Fitting a minibinder to a tyrosine-type recombinase/integrase

How does a small protein cover a surface crowded with positive charge yet broken by greasy patches? This site on an Actinomycetes tyrosine-type recombinase/integrase mixes arginines, lysines and histidines with exposed methionine, leucine and phenylalanine. All structures and changes in binding described here are computed predictions, not measurements.

Target: MTSSASNIVIWPRTRLAAIEQHISERFRLAVIIGAGCGLRQGEILGLGTEDIDRDSMVVHVRRQIRMVERRIVFALPKGGKTRVVPLSGAVLDHITAHLDDFPPSSITLPWDNPDGGPVSVDLLMTGDEGRLYSGDLFNKVIWQGTFRSASLVYRKRADGMHALRHFFASTLLSQGVSVKELAAYLGHSDPGFTLRTYTHLVPSSYERARSAIDGVLAVG

The 67-residue starting binder: MNLEKMSYDELVALAKKVGIKPDDDDDDIEAENYTEETRKKLSQRTADYWSYDELLMMLIEYYEQNQ

Modelled complex:
Amino acid sequence: MTSSASNIVIWPRTRLAAIEQHISERFRLAVIIGAGCGLRQGEILGLGTEDIDRDSMVVHVRRQIRMVERRIVFALPKGGKTRVVPLSGAVLDHITAHLDDFPPSSITLPWDNPDGGPVSVDLLMTGDEGRLYSGDLFNKVIWQGTFRSASLVYRKRADGMHALRHFFASTLLSQGVSVKELAAYLGHSDPGFTLRTYTHLVPSSYERARSAIDGVLAVG
Amino acid sequence: MNLEKMSYDELVALAKKVGIKPDDDDDDIEAENYTEETRKKLSQRTADYWSYDELLMMLIEYYEQNQ
């Protein structure tokens, strides 16, 4: 029997803002997508223009970037499943502004393994001249570098990019989004994982329960 | 030192010498699944995890930061 000891650290808004301010401009959108859509690091780095659905106001999470046998590849998200995440107007505004400054790069990578067939994606976030970053390289060069630029101590296992997903989860739960909905957005096939991870953030209010019942049963 | 003319094996050896290795953490592992065995497996990774171009960039950054 294994249970997770919760060590989830929720960043205050001020820490998120500091990271956003000090990260390289080409990757500022990564902070916004992580905090606003809850994508995993590889999914953020593999996000293309075709994944942004303005008509339905969603983001299609179709792939991630992974390192496999010393090659960067595109692959399905962890767990092998795509998903759809709501796209807020504020996040879309950030995407739009990003594209004005940093047009997408057409990147072709093997699918799933180094010998896989080529797949081309117009990626939103690359370095200069289409430079690709694996998740580990991004962490060492861009992400941890941002903490140095902001004069913040990087806390191992607390300040990785997954902190953005925690911020997303905390925000949604605080606003009444159900654990089941959140699990779907995070790509968790089992809402139990989501509940165990974020149990301490799930709202509980006797007053809300009372008001709901009163709204149905009030004499009147 | 001309890093751009080094072979992959030379870059790996140099990275190991200066202590450049993948982090023993993985952003994609949910906290519940970050077991002691997973942590140990991650901690055993070495510089030969990366591609040539990534090793080159890591080493260039390393020497620039230590000027």
């Amino acid at each position: 029997m294994t249970s997770s000891a919760s060590n989830i650290v929720i960043w205050p808004r001020t820490r998120l803002a500091a990271i956003e301010q000090h990260i390289s401009e080409r990757f500022r959108l990564a902070v916004i997508i992580g905090a606003g859509c809850g994508l995993r690091q590889g999914e953020i780095l593999g996000l293309g223009t075709e994944d942004i659905d303005r008509d339905s106001m969603v983001v299609h999470v179709r792939r991630q970037i992974r390192m496999v046998e010393r090659r960067i590849v595109f692959a399905l998200p962890k767990g092998g499943k795509t998903r759809v995440v709501p796209l807020s107007g504020a996040v879309l505004d950030h995407i739009t502004a990003h594209l004005d400054d940093f047009p997408p790069s057409s990147i072709t990578l093997p699918w799933d393994n180094p010998d896989g067939g080529p797949v081309s994606v117009d990626l939103l976030m690359t370095g200069d001249e289409g430079r690709l970053y694996s998740g580990d390289l991004f962490n060492k060069v861009i992400w941890q570098g941002t903490f140095r630029s902001a004069s913040l101590v990087y806390r191992k296992r607390a300040d990785g990019m997954h902190a953005l997903r925690h911020f997303f989860a905390s925000t949604l739960l605080s606003q009444g989004v159900s654990v089941k909905e959140l699990a779907a957005y995070l790509g968790h096939s089992d809402p139990g994982f989501t509940l165990r991870t974020y149990t301490h953030l799930v709202p509980s209010s006797y007053e809300r329960a009372r008001s709901a019942i009163d709204g149905v049963l009030a004499v009147g | 030192m001309n890093l751009e003319k080094m072979s992959y094996d030379e870059l790996v050896a140099l990275a190991k010498k200066v202590g450049i290795k993948p982090d023993d953490d993985d952003d994609d592992i949910e906290a519940e699944n970050y077991t002691e065995e997973t942590r140990k497996k991650l901690s055993q990774r070495t510089a030969d995890y990366w591609s040539y171009d990534e090793l080159l960039m890591m080493l260039i950054e390393y020497y620039e930061q230590n000027q």

Changed residues are always the binder's. Each step alters the running best, initially the starting binder, and is judged against it.

Q: Step 1 makes K21→D in a loop, where the lysine grazes target K140. Does this compromise predicted binding?

A: No, it stays about level, and the change is dropped. The binder settles differently, gaining a hydrogen bond from D21's backbone to target K140 but losing D25's contact with target R157. Gains and losses probably cancel.

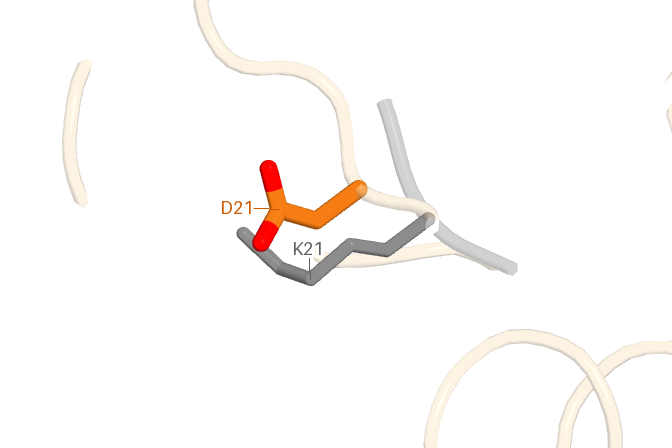
K21→D, with the old side chain gray and the new one orange; target residues, blue in other close-ups, are too distant to be drawn. Each close-up shows one of several predicted models, with close polar atoms joined by dashes; the description keeps to bonds found in a majority of the models.

Q: Step 2 pairs D27→S with A31→T. Loop residue D27 hydrogen-bonds to target M161 and H162, while A31 brushes target S4. Does the modelled variant hold on more tightly?

A: Seemingly not; its grip is similar, and neither change stays. S27 only skims D27's partners, and T31 skims target F193. D27's bonds appear dispensable here.

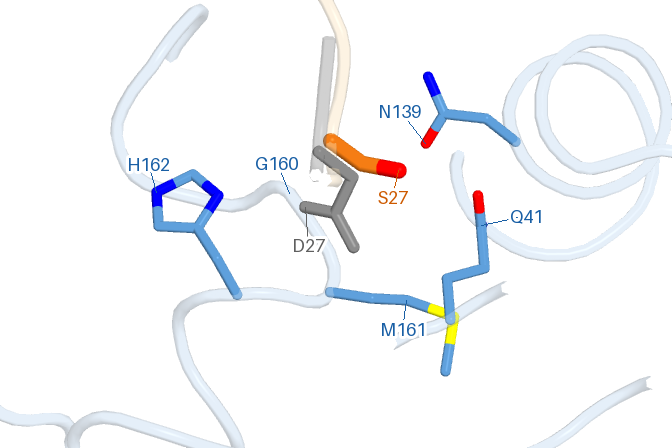
D27→S beside target G160, M161 and H162.

Q: Step 3 makes M58→E in helix 3, where methionine rests against target L137 and K140. Which is predicted to bind more tightly, variant or running best?

A: The running best. The variant cannot be placed reliably. Despite the nearby lysine, this spot probably needs a nonpolar side chain to cover the leucine.

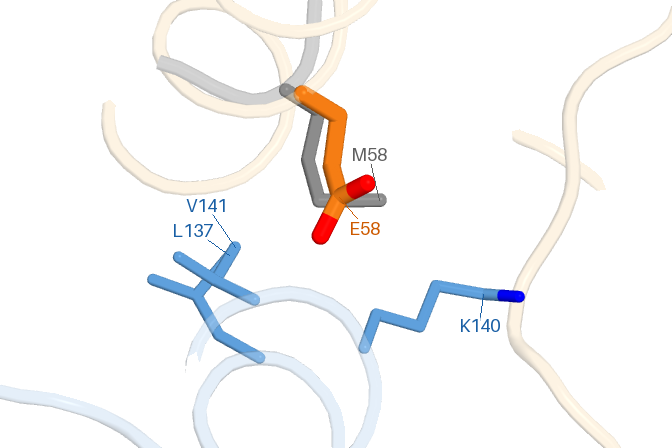
M58→E, laid onto the earlier pose, with target L137, K140 and V141.

Q: Step 4 combines the loop changes E30→D and S51→E. E30 forms salt bridges with target R40 and R165 and a hydrogen bond with H188; S51 hardly reaches target M67 and R70. Does the variant outperform the running best in prediction?

A: It does, and both changes carry forward. The binder repositions, and D30 keeps the bridge to target R165. E51 lies against target M67 and I72, bridges to R71 and hydrogen-bonds to the I72 backbone. This new anchor is a plausible cause, though neither change is tested alone.

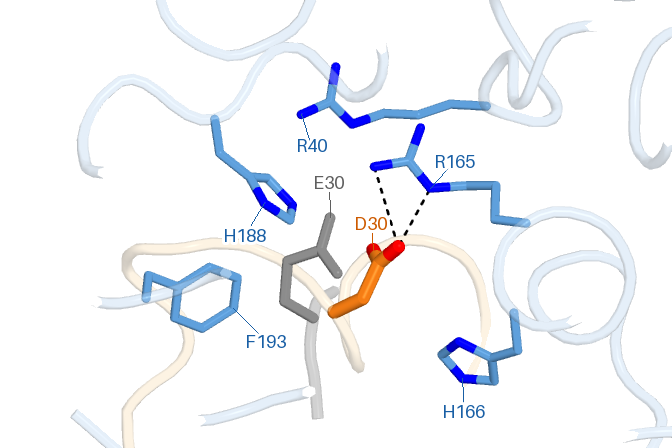
E30→D among target R40, R165, H188 and F193.

Q: Step 5 makes D27→R and E32→Q. D27 now meets target Q41 and G42, while loop residue E32 touches target F193 and hydrogen-bonds to S189 and the D190 backbone. Does modelled complementarity improve?

A: No, predicted binding worsens greatly, leaving no trustworthy placement, and both are discarded. Removing two acids and adding an arginine probably suits this basic surface poorly.

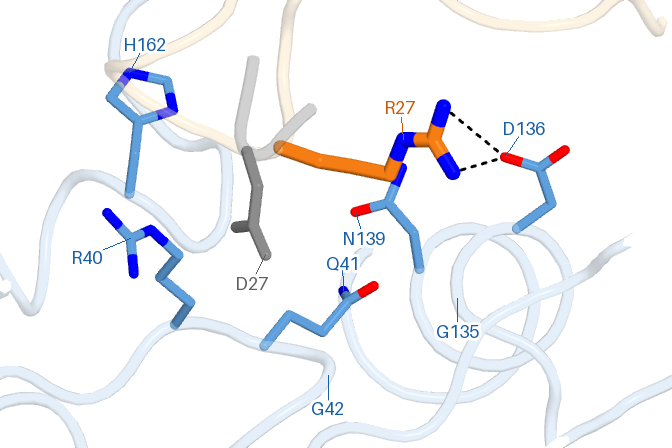
D27→R near target R40, Q41, G42 and H162.

Q: Step 6 makes E54→W in helix 3. The glutamate hydrogen-bonds to target S134 and touches M67, I72 and L137. Is predicted binding compromised?

A: Yes, severely, so E54 stays. No dependable arrangement emerges. Tryptophan is likely too bulky here, and it cannot accept the serine's hydrogen bond as a carboxylate does.

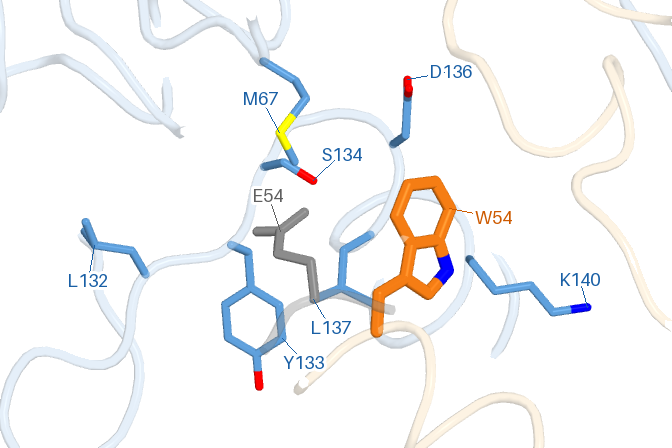
E54→W amid target M67, S134 and L137.

Q: Step 7 pairs D26→N with R39→L. Loop residue D26 grazes target H162; R39, in helix 2, has no lasting partner on the target. Is the predicted grip tighter?

A: Seemingly not; it loosens sharply, the docking becomes uncertain, and the pair is dropped. Such sparse contacts do not explain the loss.

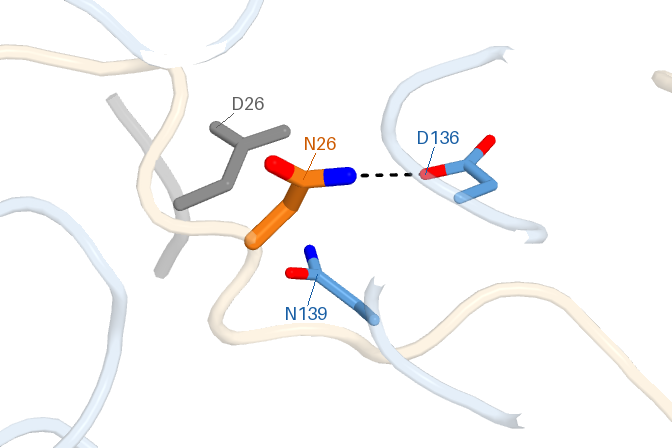
D26→N with target D136 and N139.

Q: Step 8 makes Y8→M, D53→L and E54→Q. Y8, in helix 1, leans on target R70, D53's backbone bonds to target R131, and E54 holds target S134. Which design does the prediction favor?

A: The running best, by far. The variant finds no convincing fit. Stripping two charges from helix 3 may hurt, but losing the tyrosine could too.

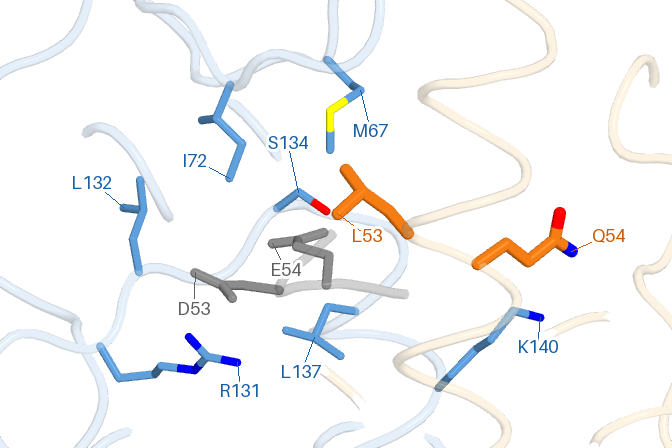
E54→Q and D53→L, laid onto the earlier pose, near target R131, S134 and L137.

Q: Step 9 makes D28→G and R39→G. Loop residue D28 lightly touches target K78, and R39 has no regular target partner. Is the variant expected to outperform the running best?

A: No, it falls far short, lacks a credible placement and is discarded. Glycines may loosen the binder's own structure. Both variants replacing R39 fare badly, hinting at a structural role, though neither isolates it.

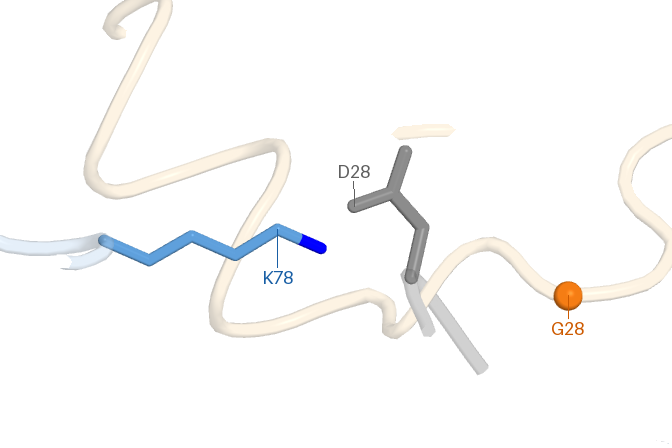
D28→G, laid onto the earlier pose, beside target K78.

Q: Step 10 makes D30→E, Y49→W and E51→I. D30 pairs with target R165, loop residue Y49 touches target M67 and bonds to its backbone, and E51 grips target R71 and I72. Does the computed fit improve?

A: No, predicted binding worsens, and none is kept. E30 retains its bridge and adds a bond to target H188. W49 and I51 still touch target M67 but lose their predecessors' polar bonds, which may account for the decline.

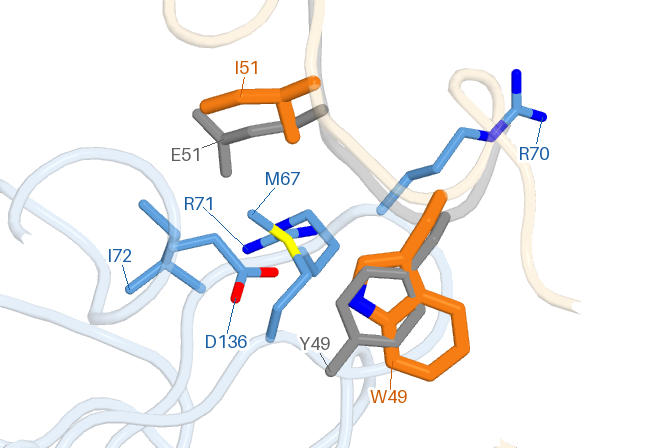
E51→I and Y49→W against target M67, R70, R71 and I72.

Q: Step 11 makes E61→Y in helix 3, where glutamate touches target V141 and forms a salt bridge with R148. Does this compromise predicted binding?

A: It doesn't; it strengthens it, and Y61 joins the running best. Tyrosine lies across target K140 and V141 and hydrogen-bonds to R148. Its ring probably covers more nonpolar surface while preserving a polar link to the arginine.

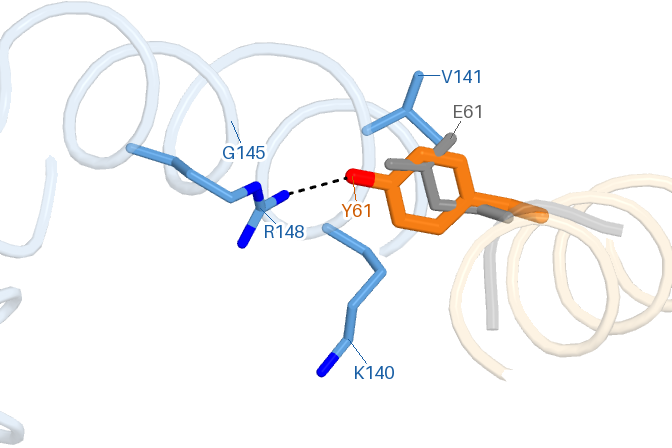
E61→Y with target K140, V141 and R148.

Q: Step 12 makes M57→Q in helix 3, where methionine contacts target L137. Does the modelled variant cling more tightly?

A: Seemingly not; its hold is similar, and M57 stays. Glutamine touches the same leucine, suggesting that this position tolerates a polar side chain of similar length.

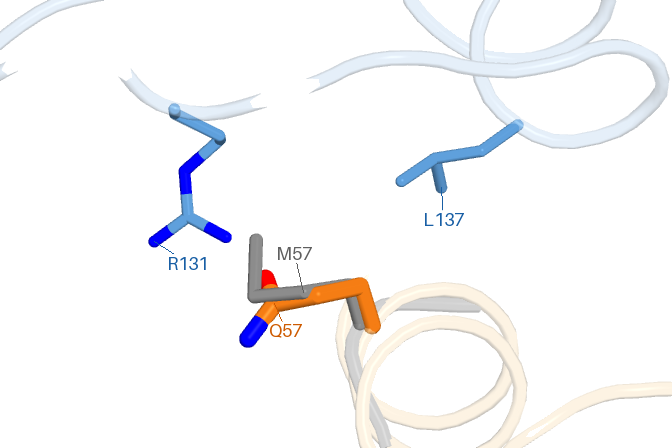
M57→Q near target R131 and L137.

Q: Step 13 makes D23→E, E32→K and Y61→L. Loop residue D23 sits near the similarly charged target D136, E32 engages target H188, S189 and F193, and Y61 holds target K140, V141 and R148. Which should bind more tightly, this variant or the running best?

A: The running best, by a wide predicted margin. The binder moves, and E23 gains a bridge to target K140, but K32 disengages and L61 only skims the surface. Binder D24 and D25 also lose bridges to target K156 and R157. Together these losses likely outweigh the gain.

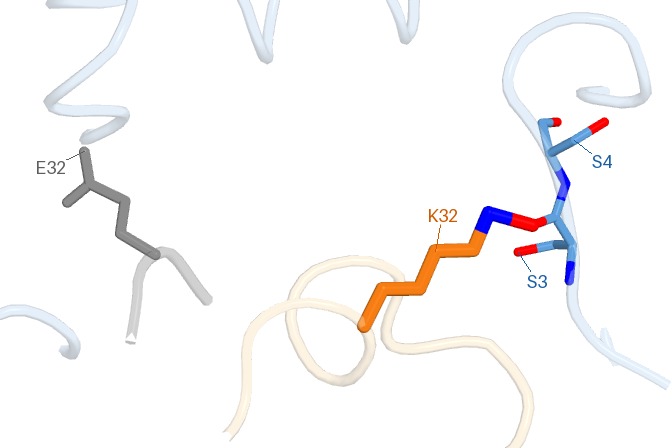
E32→K, with the old binder laid onto the new pose, near target S3 and S4.

Q: Step 14 pairs A31→H with E51→W. A31 brushes target F193; E51 bridges to target R71 and bonds to the I72 backbone. Does the variant come out ahead in predicted binding?

A: No, it trails badly and is dropped. H31 meets target H162, while W51 touches target M67 and I72 without either polar bond. As with isoleucine, nonpolar contact seems a poor substitute for E51, although H31 may contribute.

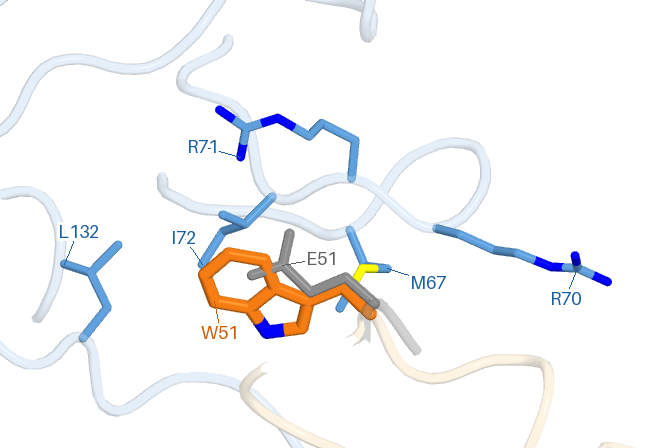
E51→W beside target M67, R71 and I72.

Q: Step 15 makes Y8→E, P22→K and Y49→I. The tyrosines rest on target R70 and M67 respectively, and loop residue P22 grazes target D136. Is modelled complementarity better?

A: No, predicted binding is much worse, with no reliable docking, and all three are dropped. Losing the rings or the proline's stiffness could be responsible.

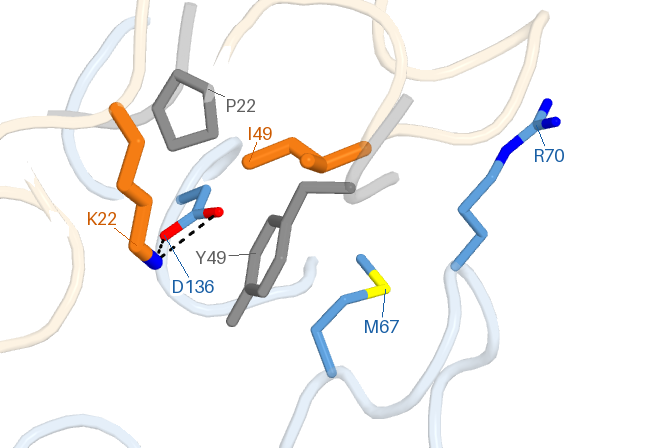
Y49→I and P22→K with target M67, R70 and D136.

Q: Step 16 makes D26→E, D28→L and E54→D. D26 has no consistent target partner, D28 touches target K78, and E54 bonds to target S134. Does predicted binding suffer?

A: No, it strengthens, and all three carry forward. E26 reaches target Q41, M161 and H162, hydrogen-bonding to the last two much as D27 originally did. D54 keeps a bond to target S134, and L28 merely brushes target R157. The longer reach at position 26 may help, but its share is not isolated.

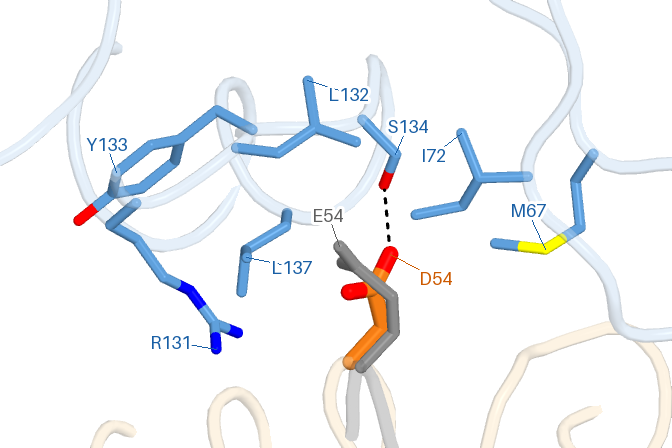
E54→D among target M67, S134 and L137.

Q: Step 17 makes I29→T in the loop, where isoleucine rests against target H162. Is the predicted hold firmer?

A: Seemingly not; it is much the same, so I29 remains. Threonine, similarly branched, keeps the contact, suggesting that this spot need not be wholly nonpolar.

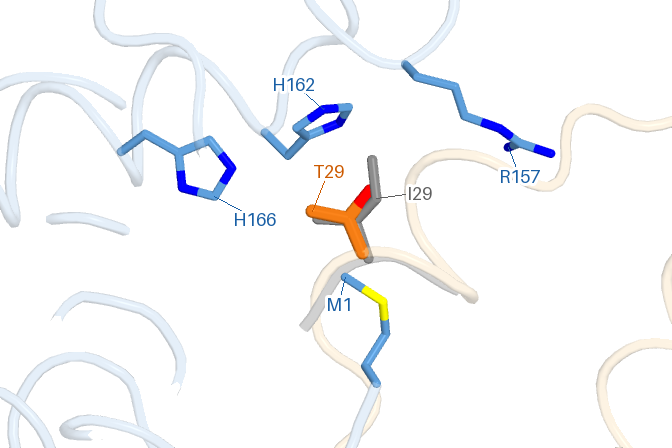
I29→T near target R157, H162 and H166.

The overall best comes from step 16. It carries D26→E, D28→L, E30→D, S51→E, E54→D and Y61 in place of E61, and is predicted to bind far better than the start.

Final binder: MNLEKMSYDELVALAKKVGIKPDDDEDLIDAENYTEETRKKLSQRTADYWEYDDLLMMLIYYYEQNQ

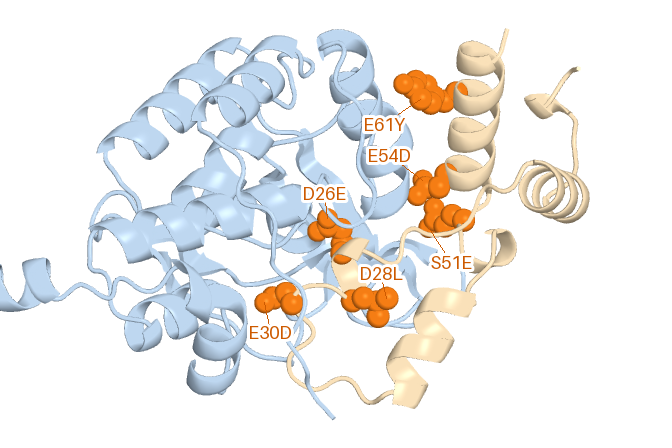
The final complex, with the target pale blue, the binder pale orange and the changed side chains as orange spheres.

What does this target want? The predictions favor an acidic binder loop: D24 and D25 for target K156 and R157, E26 for target M161 and H162, D30 for target R40 and R165, and E32 for target S189. They also favor glutamate at binder position 51, facing target R71 and I72, and an acid at 54 that can bond to target S134.

Charge is only part of it. The predictions favor nonpolar M58 over target L137, and tyrosine at binder position 61 spanning target V141 and R148. Binder Y8 and Y49 seem worth keeping against target R70 and M67, while 21, 29 and 57 tolerate the swaps tried.

The clearest things to avoid are an acid at binder position 58 and tryptophan at 54. Evidence from combined changes also argues against positive charges at 27 or 32, nonpolar residues at 51 and replacing R39.